# Designing an antibody against a Chitinophaga Hsp90 activator homolog

The target is the Activator of Hsp90 ATPase homolog 1-like protein from Chitinophaga.

Target sequence: MDRIRCYFTVNGVSKEVIFQKLPHQPRVLAEVDDVQLEFELVPEEGAHICGQAQSVTSALTDRLEKVIKQYFS

Starting antibody, numbered sequentially along each chain: VH: EVQLVESGGGLVQPGGSLRLSCAASGFTYSSTYIHWVRQAPGKGLEWVASIYRSGSYTYYADSVKGRFTISADTSKNTAYLQMNSLRAEDTAVYYCARDTRLGSSRKKMYWGQGTLVTVSS VL: DIQMTQSPSSLSASVGDRVTITCRASQSIEDYLAWYQQKPGKAPKLLIYSADSLESGVPSRFSGSRSGTDFTLTISSLQPEDFATYYCQQSYEYPYTFGQGTKVEIK

Co-folded model of the target and the binder:
């Protein structure tokens, strides 16, 4: 089980994000604040958000996808 | 090149329903989101709804929440907008658009030709 | 919600003129700003993404810039095919929002 902890500045506030690659699936979970985000790993394309509430900004999503591509693809 | 073709527009009475389709062709489906954006006659652009192609994640403008439902059938490369309880203010050309940059801060929309929805007595 | 205030609402210009259209976001949107061109009866066409990046196939006379929450679309030498309505759009957060549009007309 691959797990990574990262810290991001979002709107001037440092946030801890925990990434977890799901075994045997092209899925990575990210937990930030009290919210869990789900990303799909797509071959040759990287990661994209596929399961989350409307509250997530493009800045956060794009940064999370970049980290996921770097460490899990 | 990738093409998006909207269909299903027409004339409907207030309180009625319509289902719009957005068929994608000419590509391997790789975009993460399909969007619906509308434009009332002589007016500007208003975002309506978005969906991620392979999931149930959906987003709606406050003006349509509870009345409109966006969905997708990835086996047909098609997104849908089910519009219920239609009002005169929903009269517009409805465009579908795709976001083709995965994992990028560069959100770019590429648009279909639009389909006209007229809500009138 | 993020409001996009676009100005002017319309302008008249001659072929060859330098045209500048501005868009202000009500809060920081970083560079999640795109410019679209729309001709009557047609769908919007992407010109500029990420505030200042030129879309493939768009003439180099189009350029975008950002200063804080102020964004500018510039057409360095207006051509006959550039008479259209222009929209800015933020994609920083939902709901995605557009400026009200700037109609560029022939003088």
């Amino acid at each position: 089980m691959d797990r990574i902890r990262c810290y991001f500045t979002v709107n001037g506030v440092s946030k801890e994000v925990i990434f977890q690659k799901l075994p045997h699936q092209p899925r990575v979970l990210a937990e930030v604040d009290d919210v869990q985000l789900e990303f799909e790993l797509v071959p040759e394309e990287g990661a994209h958000i596929c399961g989350q509430a409307q509250s997530v900004t493009s800045a956060l999503t794009d940064r999370l996808e970049k980290v996921i591509k770097q460490y899990f693809s | 090149e990738v093409q998006l073709v909207e269909s299903g527009g027409g004339l409907v009475q207030p309180g009625g329903s319509l289902r719009l389709s957005c068929a994608a062709s000419g590509f391997t489906y790789s975009s993460t989101y399909i969007h619906w954006v509308r434009q009332a006659p002589g007016k500007g652009l208003e975002w309506v709804a978005s969906i991620y192609r392979s999931g149930s994640y959906t987003y709606y403008a406050d003006s349509v929440k509870g009345r409109f439902t966006i969905s997708a059938d990835t086996s047909k490369n098609t997104a849908y907008l089910q519009m219920n309880s239609l009002r005169a203010e929903d009269t517009a050309v409805y465009y579908c658009a795709r976001d083709t940059r995965l994992g990028s801060s560069r959100k770019k929309m590429y648009w279909g030709q639009g389909t006209l929805v007229t809500v009138s007595s | 919600d993020i409001q996009m205030t676009q100005s002017p609402s319309s302008l008249s210009a001659s072929v060859g003129d330098r045209v500048t259209i501005t868009c202000r976001a009500s809060q920081s949107i970083e560079d999640y700003l795109a410019w679209y061109q729309q001709k009557p009866g047609k769908a919007p066409k992407l010109l500029i993404y990420s505030a200042d990046s030129l879309e493939s196939g768009v003439p180099s006379r189009f350029s975008g810039s950002r200063s804080g929450t102020d964004f500018t679309l510039t057409i360095s030498s207006l051509q006959p095919e550039d008479f259209a309505t222009y929209y800015c759009q933020q994609s920083y957060e939902y709901p995605y929002t557009f400026g009200q549009g700037t109609k560029v007309e022939i003088k």

Every structure and binding outcome here comes from computation rather than experiment.

## Round 1: VH Ser104 and VL Tyr32

Q: Does proline in place of VH Ser104, with leucine in place of VL Tyr32, improve or spoil predicted binding?

A: It tends to spoil it. The swaps stiffen CDR-H3 and remove an aromatic ring from CDR-L1, but neither design can be placed reliably on the target, so contacts offer no explanation. The starting antibody remains the reference, the design to beat.

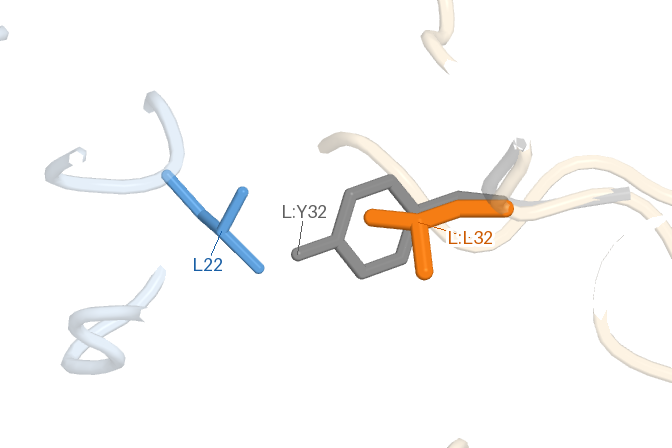
Leucine (orange) in place of VL Tyr32 (gray) near target Leu22 (blue), with the old binder laid onto the new pose. In every panel, a dashed line is a polar contact in that particular model; the text follows the consensus of the predictions, so the two can differ.

## Round 2: VH Tyr52, VH Leu102 and VL Tyr96

Q: Up, down or flat: where does predicted binding go with arginine in place of VH Tyr52, glycine in place of VH Leu102 and isoleucine in place of VL Tyr96?

A: Down. These swaps in CDR-H2, CDR-H3 and CDR-L3 leave the binding position uncertain, so none can be singled out. The reference stays.

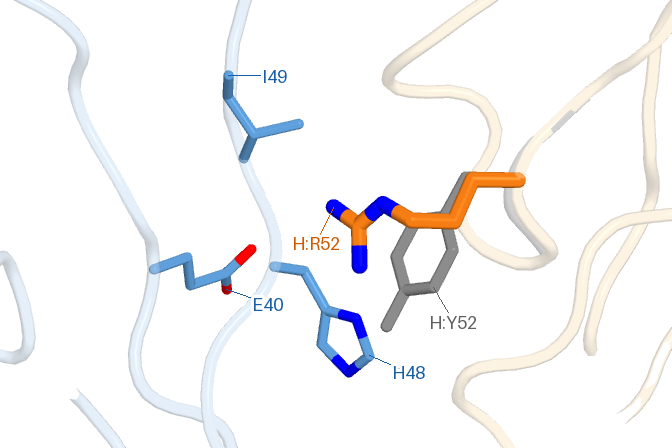
Arginine in place of VH Tyr52 near target Glu40, His48 and Ile49, with the old binder laid onto the new pose.

## Round 3: VH Ser105 and VH Lys107

Q: How do aspartate in place of VH Ser105 and leucine in place of VH Lys107 alter the modelled interaction?

A: They diminish it. CDR-H3 becomes more negative, but without a trustworthy complex the cause is unclear. Both swaps are dropped.

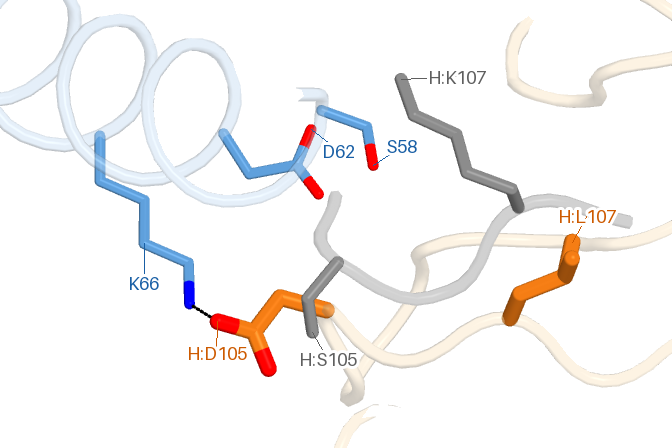
Aspartate in place of VH Ser105 and leucine in place of VH Lys107, with target Ser58, Asp62 and Lys66.

## Round 4: VH Lys107 and VL Tyr94

Q: Is predicted binding improved or spoiled by arginine in place of VH Lys107 and asparagine in place of VL Tyr94?

A: It is improved, and this design becomes the reference. A credible pose emerges, in which VH Arg107 of CDR-H3 hydrogen-bonds to target Ser58 and forms a salt bridge with target Asp62. Arginine's broad, charged tip suits these partners on neighboring helical turns. VL Asn94 in CDR-L3 makes no consistent contact here, though the paired swaps cannot be credited separately.

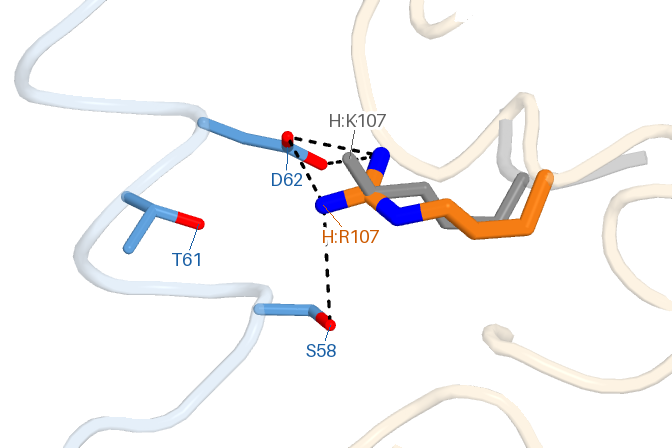
Arginine in place of VH Lys107, with target Ser58, Thr61 and Asp62.

## Round 5: VL Glu93

Q: With leucine in place of VL Glu93, is predicted binding up, down or flat?

A: Up. The CDR-L3 glutamate only grazes target Thr57 and Ser58, whereas leucine rests against target Ser55, Val56 and Thr57. Nonpolar packing probably suits this stretch better than an unpaired charge, even though VH Ser31 loses a hydrogen bond to target His48. The reference takes on VL Leu93.

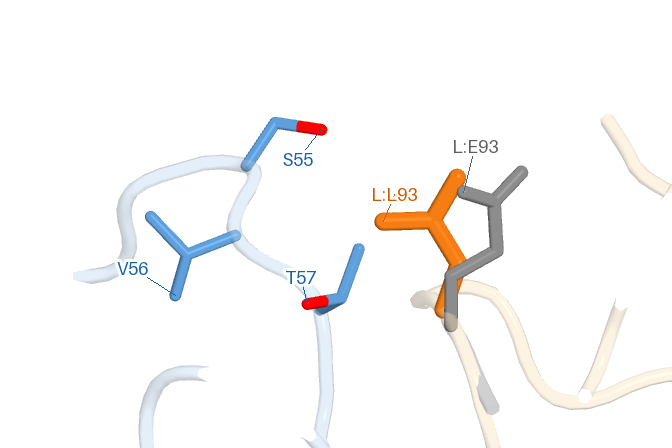
Leucine in place of VL Glu93, with target Ser55, Val56 and Thr57.

## Round 6: VH Ser31, VH Tyr57 and VL Tyr92

Q: What happens to the modelled interaction with tyrosine in place of VH Ser31 and leucines in place of VH Tyr57 and VL Tyr92?

A: It is diminished, so the reference stands. In CDR-H1, VH Tyr31 turns a glancing contact with target Val42 into packing. In CDR-H2, VH Leu57 keeps target Ile49 and Cys50 while exchanging Ala53 for Gly51 and Gln52. VL Leu92 preserves the backbone hydrogen bonds to target Ser58, and VL Tyr96 adds a bond there. These contacts do not explain the decline.

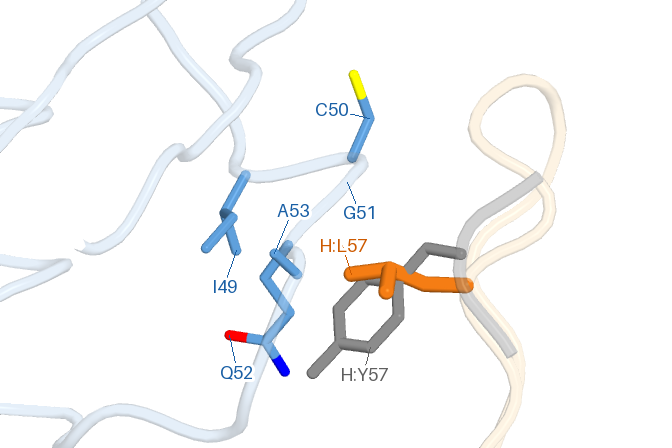
Leucine in place of VH Tyr57, with target Ile49, Cys50, Gly51, Gln52 and Ala53.

## Round 7: VL Leu93

Q: Does glycine in place of VL Leu93 tend to improve or spoil predicted binding?

A: It spoils it badly. Packing against target Ser55, Val56 and Thr57 disappears, and VH Ser105 loses its backbone hydrogen bond to target Asp62. New CDR-H2 contacts with target Cys50 and Gln54 fail to compensate. Glycine may also loosen CDR-L3. The reference keeps leucine.

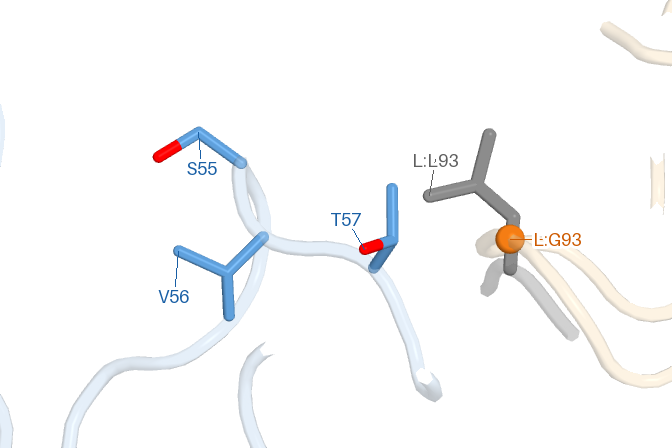
Glycine in place of VL Leu93, with target Ser55, Val56 and Thr57.

## Round 8: VH Tyr52, VH Thr58 and VL Tyr92

Q: Up, down or flat: how is predicted binding affected by phenylalanine in place of VH Tyr52, glutamate in place of VH Thr58 and arginine in place of VL Tyr92?

A: Far down, and the reference is unchanged. The complex can no longer be modelled reliably. In the reference, VH Tyr52 hydrogen-bonds to target Glu40, VL Tyr92 engages target Thr57 and Ser58, and VH Thr58 merely brushes target Ala53. Phenylalanine lacks the hydroxyl for the Glu40 bond, a plausible contributor that this round cannot isolate.

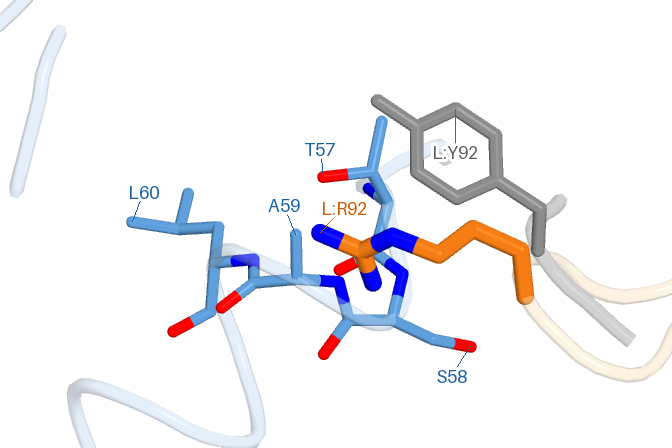
Arginine in place of VL Tyr92 near target Thr57, Ser58, Ala59 and Leu60, with the variant laid onto the earlier pose.

## Round 9: VH Ser31, VH Thr100 and VL Tyr92

Q: How do glycine in place of VH Ser31, valine in place of VH Thr100 and glutamate in place of VL Tyr92 alter the modelled interaction?

A: They greatly enhance it, giving a new reference. VL Glu92 retains tyrosine's contacts and adds hydrogen bonds to the backbone of target Ser58 and Ala59. These residues begin a helical stretch, where exposed backbone NH groups typically welcome a carboxylate.

VH Gly31 stays peripheral, and VH Val100 in CDR-H3 gives up a faint contact with target His48. Elsewhere, VH Tyr57 gains a hydrogen bond to target Glu38, while some packing against target Ile49 and Val56 is lost. The glutamate is a likely contributor, but the credit belongs to the trio.

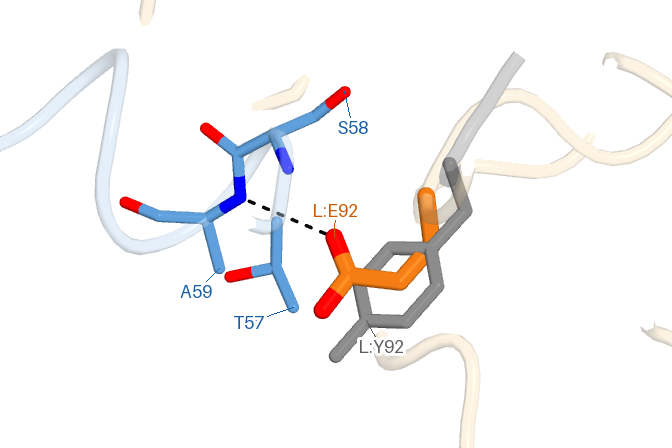
Glutamate in place of VL Tyr92, with target Thr57, Ser58 and Ala59.

## Round 10: VH Tyr57

Q: Does arginine in place of VH Tyr57 improve or spoil predicted binding?

A: It spoils it considerably. Tyrosine hydrogen-bonds to target Glu38 and lies against Cys50 and Gly51. Arginine keeps only the Gly51 contact and forms no salt bridge with Glu38. This strand surface seems to prefer a flat ring with a polar tip, so the reference retains tyrosine.

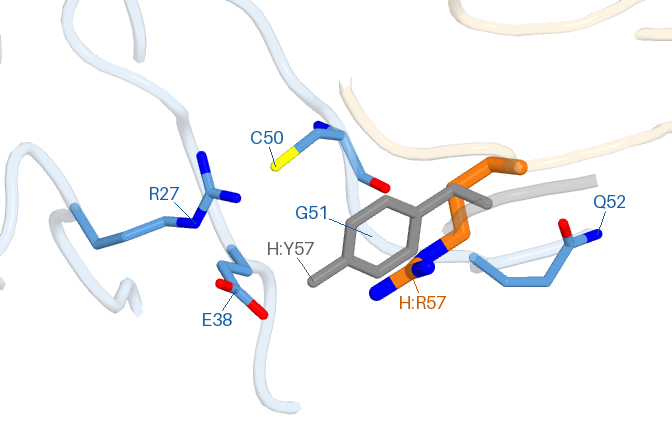
Arginine in place of VH Tyr57, with target Arg27, Glu38, Cys50, Gly51 and Gln52.

## Round 11: VH Tyr52 and VH Tyr59

Q: Is predicted binding up, down or flat with arginine in place of VH Tyr52 and serine in place of VH Tyr59?

A: Down. VH Arg52 forms a salt bridge with target Glu40 and bonds to the Ile49 backbone, but loses Cys50. VH Ser59 is probably too short to replace tyrosine's contacts with target Gln54 and the backbone of Cys50 and Ala53. VH Tyr33 and VH Tyr57 also lose hydrogen bonds. The new contacts apparently cannot cover these losses, and the reference holds.

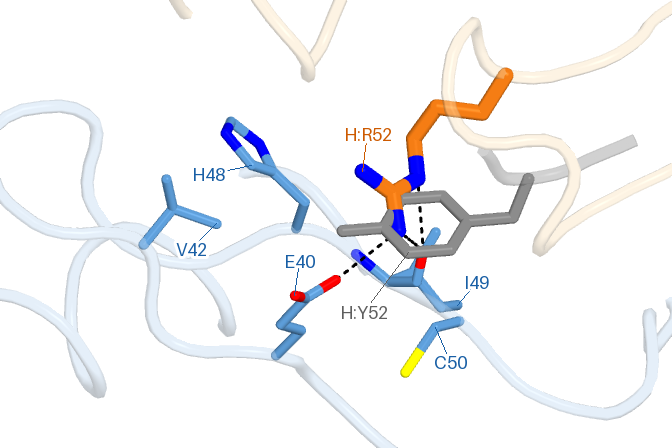
Arginine in place of VH Tyr52, with target Glu40, Val42, His48, Ile49 and Cys50.

## Round 12: VH Tyr33, VH Ser105 and VL Leu93

Q: How does the modelled interaction respond to histidine in place of VH Tyr33, arginine in place of VH Ser105 and phenylalanine in place of VL Leu93?

A: It is greatly diminished, and the swaps are discarded. The shorter VH His33 in CDR-H1 loses tyrosine's hydrogen bond to the target Ile49 backbone. VH Arg105 simply keeps the backbone bond to target Asp62. VL Phe93 sits against target Thr57, which leucine only skims in this reference, but neighboring VL Glu92 loses a bond to target Ser58. The lost bonds may outweigh a new salt bridge between VH Arg101 and target Glu65.

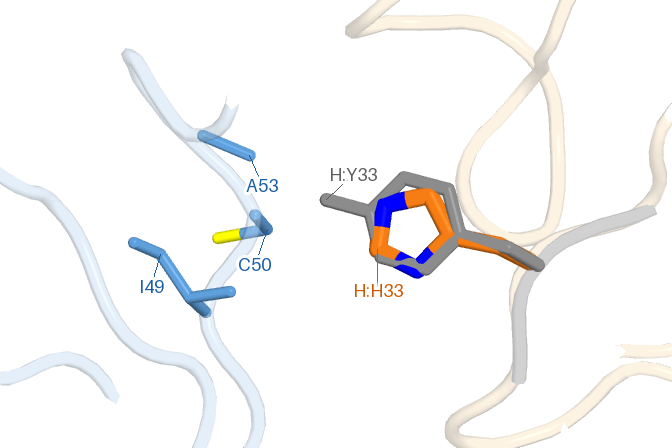
Histidine in place of VH Tyr33, with target Ile49, Cys50 and Ala53.

## Round 13: VH Arg53, VH Ser104 and VL Ser91

Q: Do leucine in place of VH Arg53, arginine in place of VH Ser104 and isoleucine in place of VL Ser91 improve or spoil predicted binding?

A: They spoil it severely. VH Leu53 cannot replace the CDR-H2 salt bridge to target Glu40, and VH Arg104 finds no lasting partner. VL Ile91 keeps its backbone bond to target Ser58, but VL Tyr32 and VH Ser105 lose bonds to the target helix. New salt bridges to target Arg63 and Glu65 evidently fall short. The reference stays.

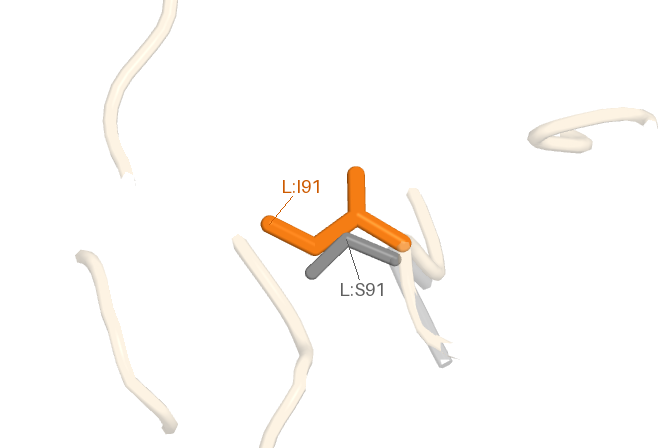
Isoleucine in place of VL Ser91, with no target residue close enough to draw.

## Round 14: VH Tyr52 and VL Tyr32

Q: Up, down or flat: what is predicted for binding with phenylalanine in place of VH Tyr52 and tryptophan in place of VL Tyr32?

A: Sharply down, leaving the reference in place. No dependable pose remains. Both swaps remove a hydroxyl from a tyrosine that makes hydrogen bonds: VH Tyr52 to target Glu40, and VL Tyr32 to target Asp62 and the Ser58 backbone. As in round 8, VH Phe52 accompanies a lost pose, though again it is not the only swap.

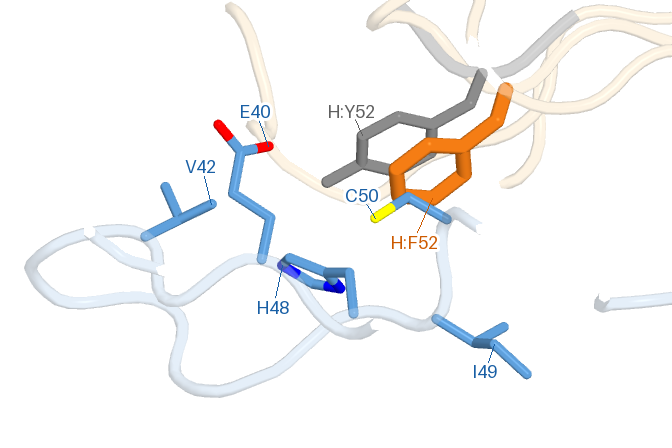
Phenylalanine in place of VH Tyr52 near target Glu40, Val42, His48, Ile49 and Cys50, with the variant laid onto the earlier pose.

## Round 15: VH Ser30 and VH Arg107

Q: How do arginine in place of VH Ser30 and leucine in place of VH Arg107 alter the modelled interaction?

A: They diminish it greatly, and neither is kept. VH Arg30 loses serine's faint contacts with target Val42 and Glu45. VH Leu107 forfeits the hydrogen bond to target Ser58 and the salt bridge to Asp62, probably the larger loss. The binder shifts, and VH Ser105 and VL Glu92 each lose a bond to the same helix.

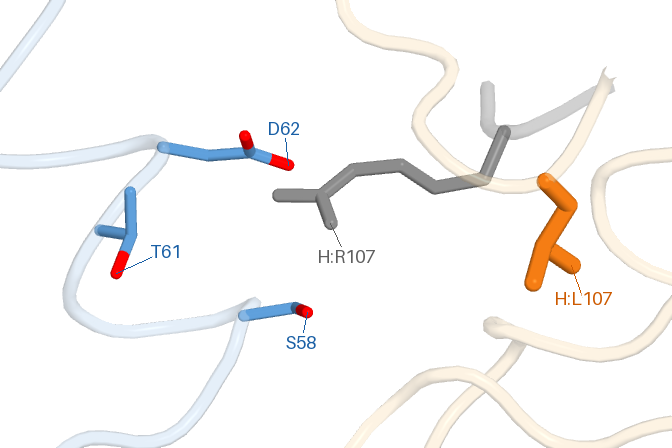
Leucine in place of VH Arg107, with target Ser58, Thr61 and Asp62.

## Round 16: VL Ser91 and VL Glu92

Q: Do arginines in place of VL Ser91 and VL Glu92 tend to improve or spoil predicted binding?

A: They spoil it badly. The antibody no longer settles convincingly on the target. Both original residues hydrogen-bond to target Ser58, and bulky positive side chains probably suit the start of that helix poorly. The reference is unchanged.

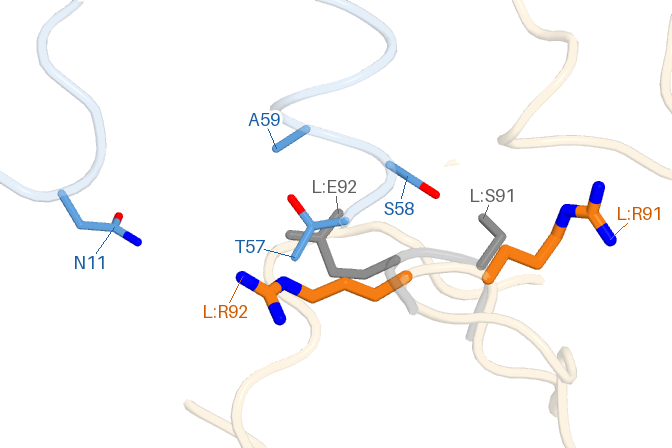
Arginines in place of VL Ser91 and VL Glu92, with target Asn11, Thr57, Ser58 and Ala59.

## Round 17: VH Gly31

Q: With proline in place of VH Gly31, does predicted binding go up, down or stay flat?

A: Far down, so glycine stays. Proline loses only light contacts with target Val42, Glu45 and His48, and nearby VH residues even gain some. Across the interface, however, VH Ser105 and VL Glu92 lose backbone bonds to target Asp62 and Ser58. A stiffer CDR-H1 may change how the whole antibody sits.

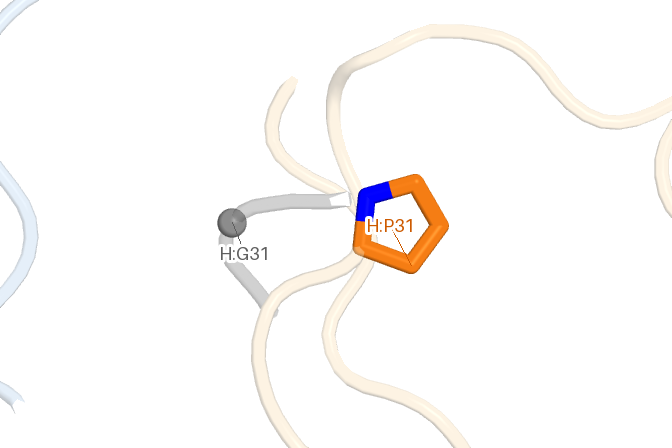
Proline in place of VH Gly31, with the old binder laid onto the new pose and no target residue close enough to draw.

## What this target wants from a binder

The best design is the reference from round 9, predicted to bind far better than the start and with a confidently modelled interface. It carries VH Gly31, Val100 and Arg107, and VL Glu92, Leu93 and Asn94.

Final sequence: VH: EVQLVESGGGLVQPGGSLRLSCAASGFTYSGTYIHWVRQAPGKGLEWVASIYRSGSYTYYADSVKGRFTISADTSKNTAYLQMNSLRAEDTAVYYCARDVRLGSSRRKMYWGQGTLVTVSS VL: DIQMTQSPSSLSASVGDRVTITCRASQSIEDYLAWYQQKPGKAPKLLIYSADSLESGVPSRFSGSRSGTDFTLTISSLQPEDFATYYCQQSELNPYTFGQGTKVEIK

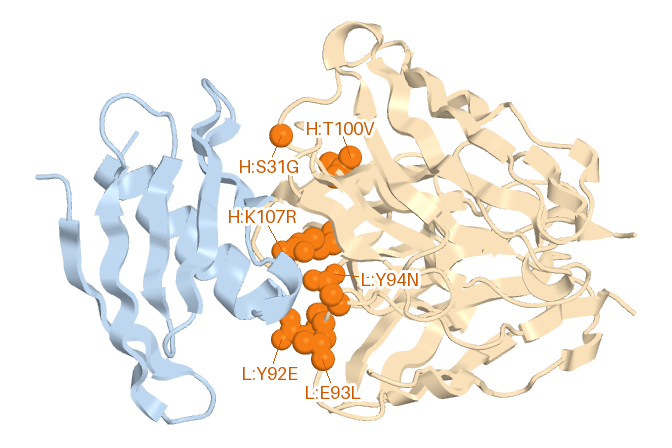
The final complex, with the target pale blue, the binder pale orange and side chains that differ from the start as orange spheres.

Along the target helix from Ser58 to Asp62, the predictions favor polar partners: arginine at VH 107 and tyrosine at VL 32 for Ser58 and Asp62, and glutamate at VL 92 for the exposed backbone. VL Ser91 and VH Ser105 add bonds through their own backbones. Nearby, leucine beats glutamate and glycine at VL 93, and VL Asn94 ends up touching target Gln54 and bonding to the Ala53 backbone.

On the target's strands, they favor tyrosines, which combine packing with hydrogen bonding. VH Tyr33 reaches the Ile49 backbone, VH Tyr52 reaches Glu40, VH Tyr57 reaches Glu38, and VH Tyr59 reaches the backbone of Cys50 and Ala53. VH Arg53 supplies a positive charge for target Glu40.

The clearest predicted liabilities, each tested alone, are arginine at VH 57, glycine at VL 93 and proline at VH 31. Combined swaps also argue against phenylalanine at VH 52, leucine at VH 53 or 107, and arginine at VL 92. Overall, the predictions favor preserving the hydrogen bonds around target Glu40, Ser58 and Asp62 over trading them for salt bridges at the edge.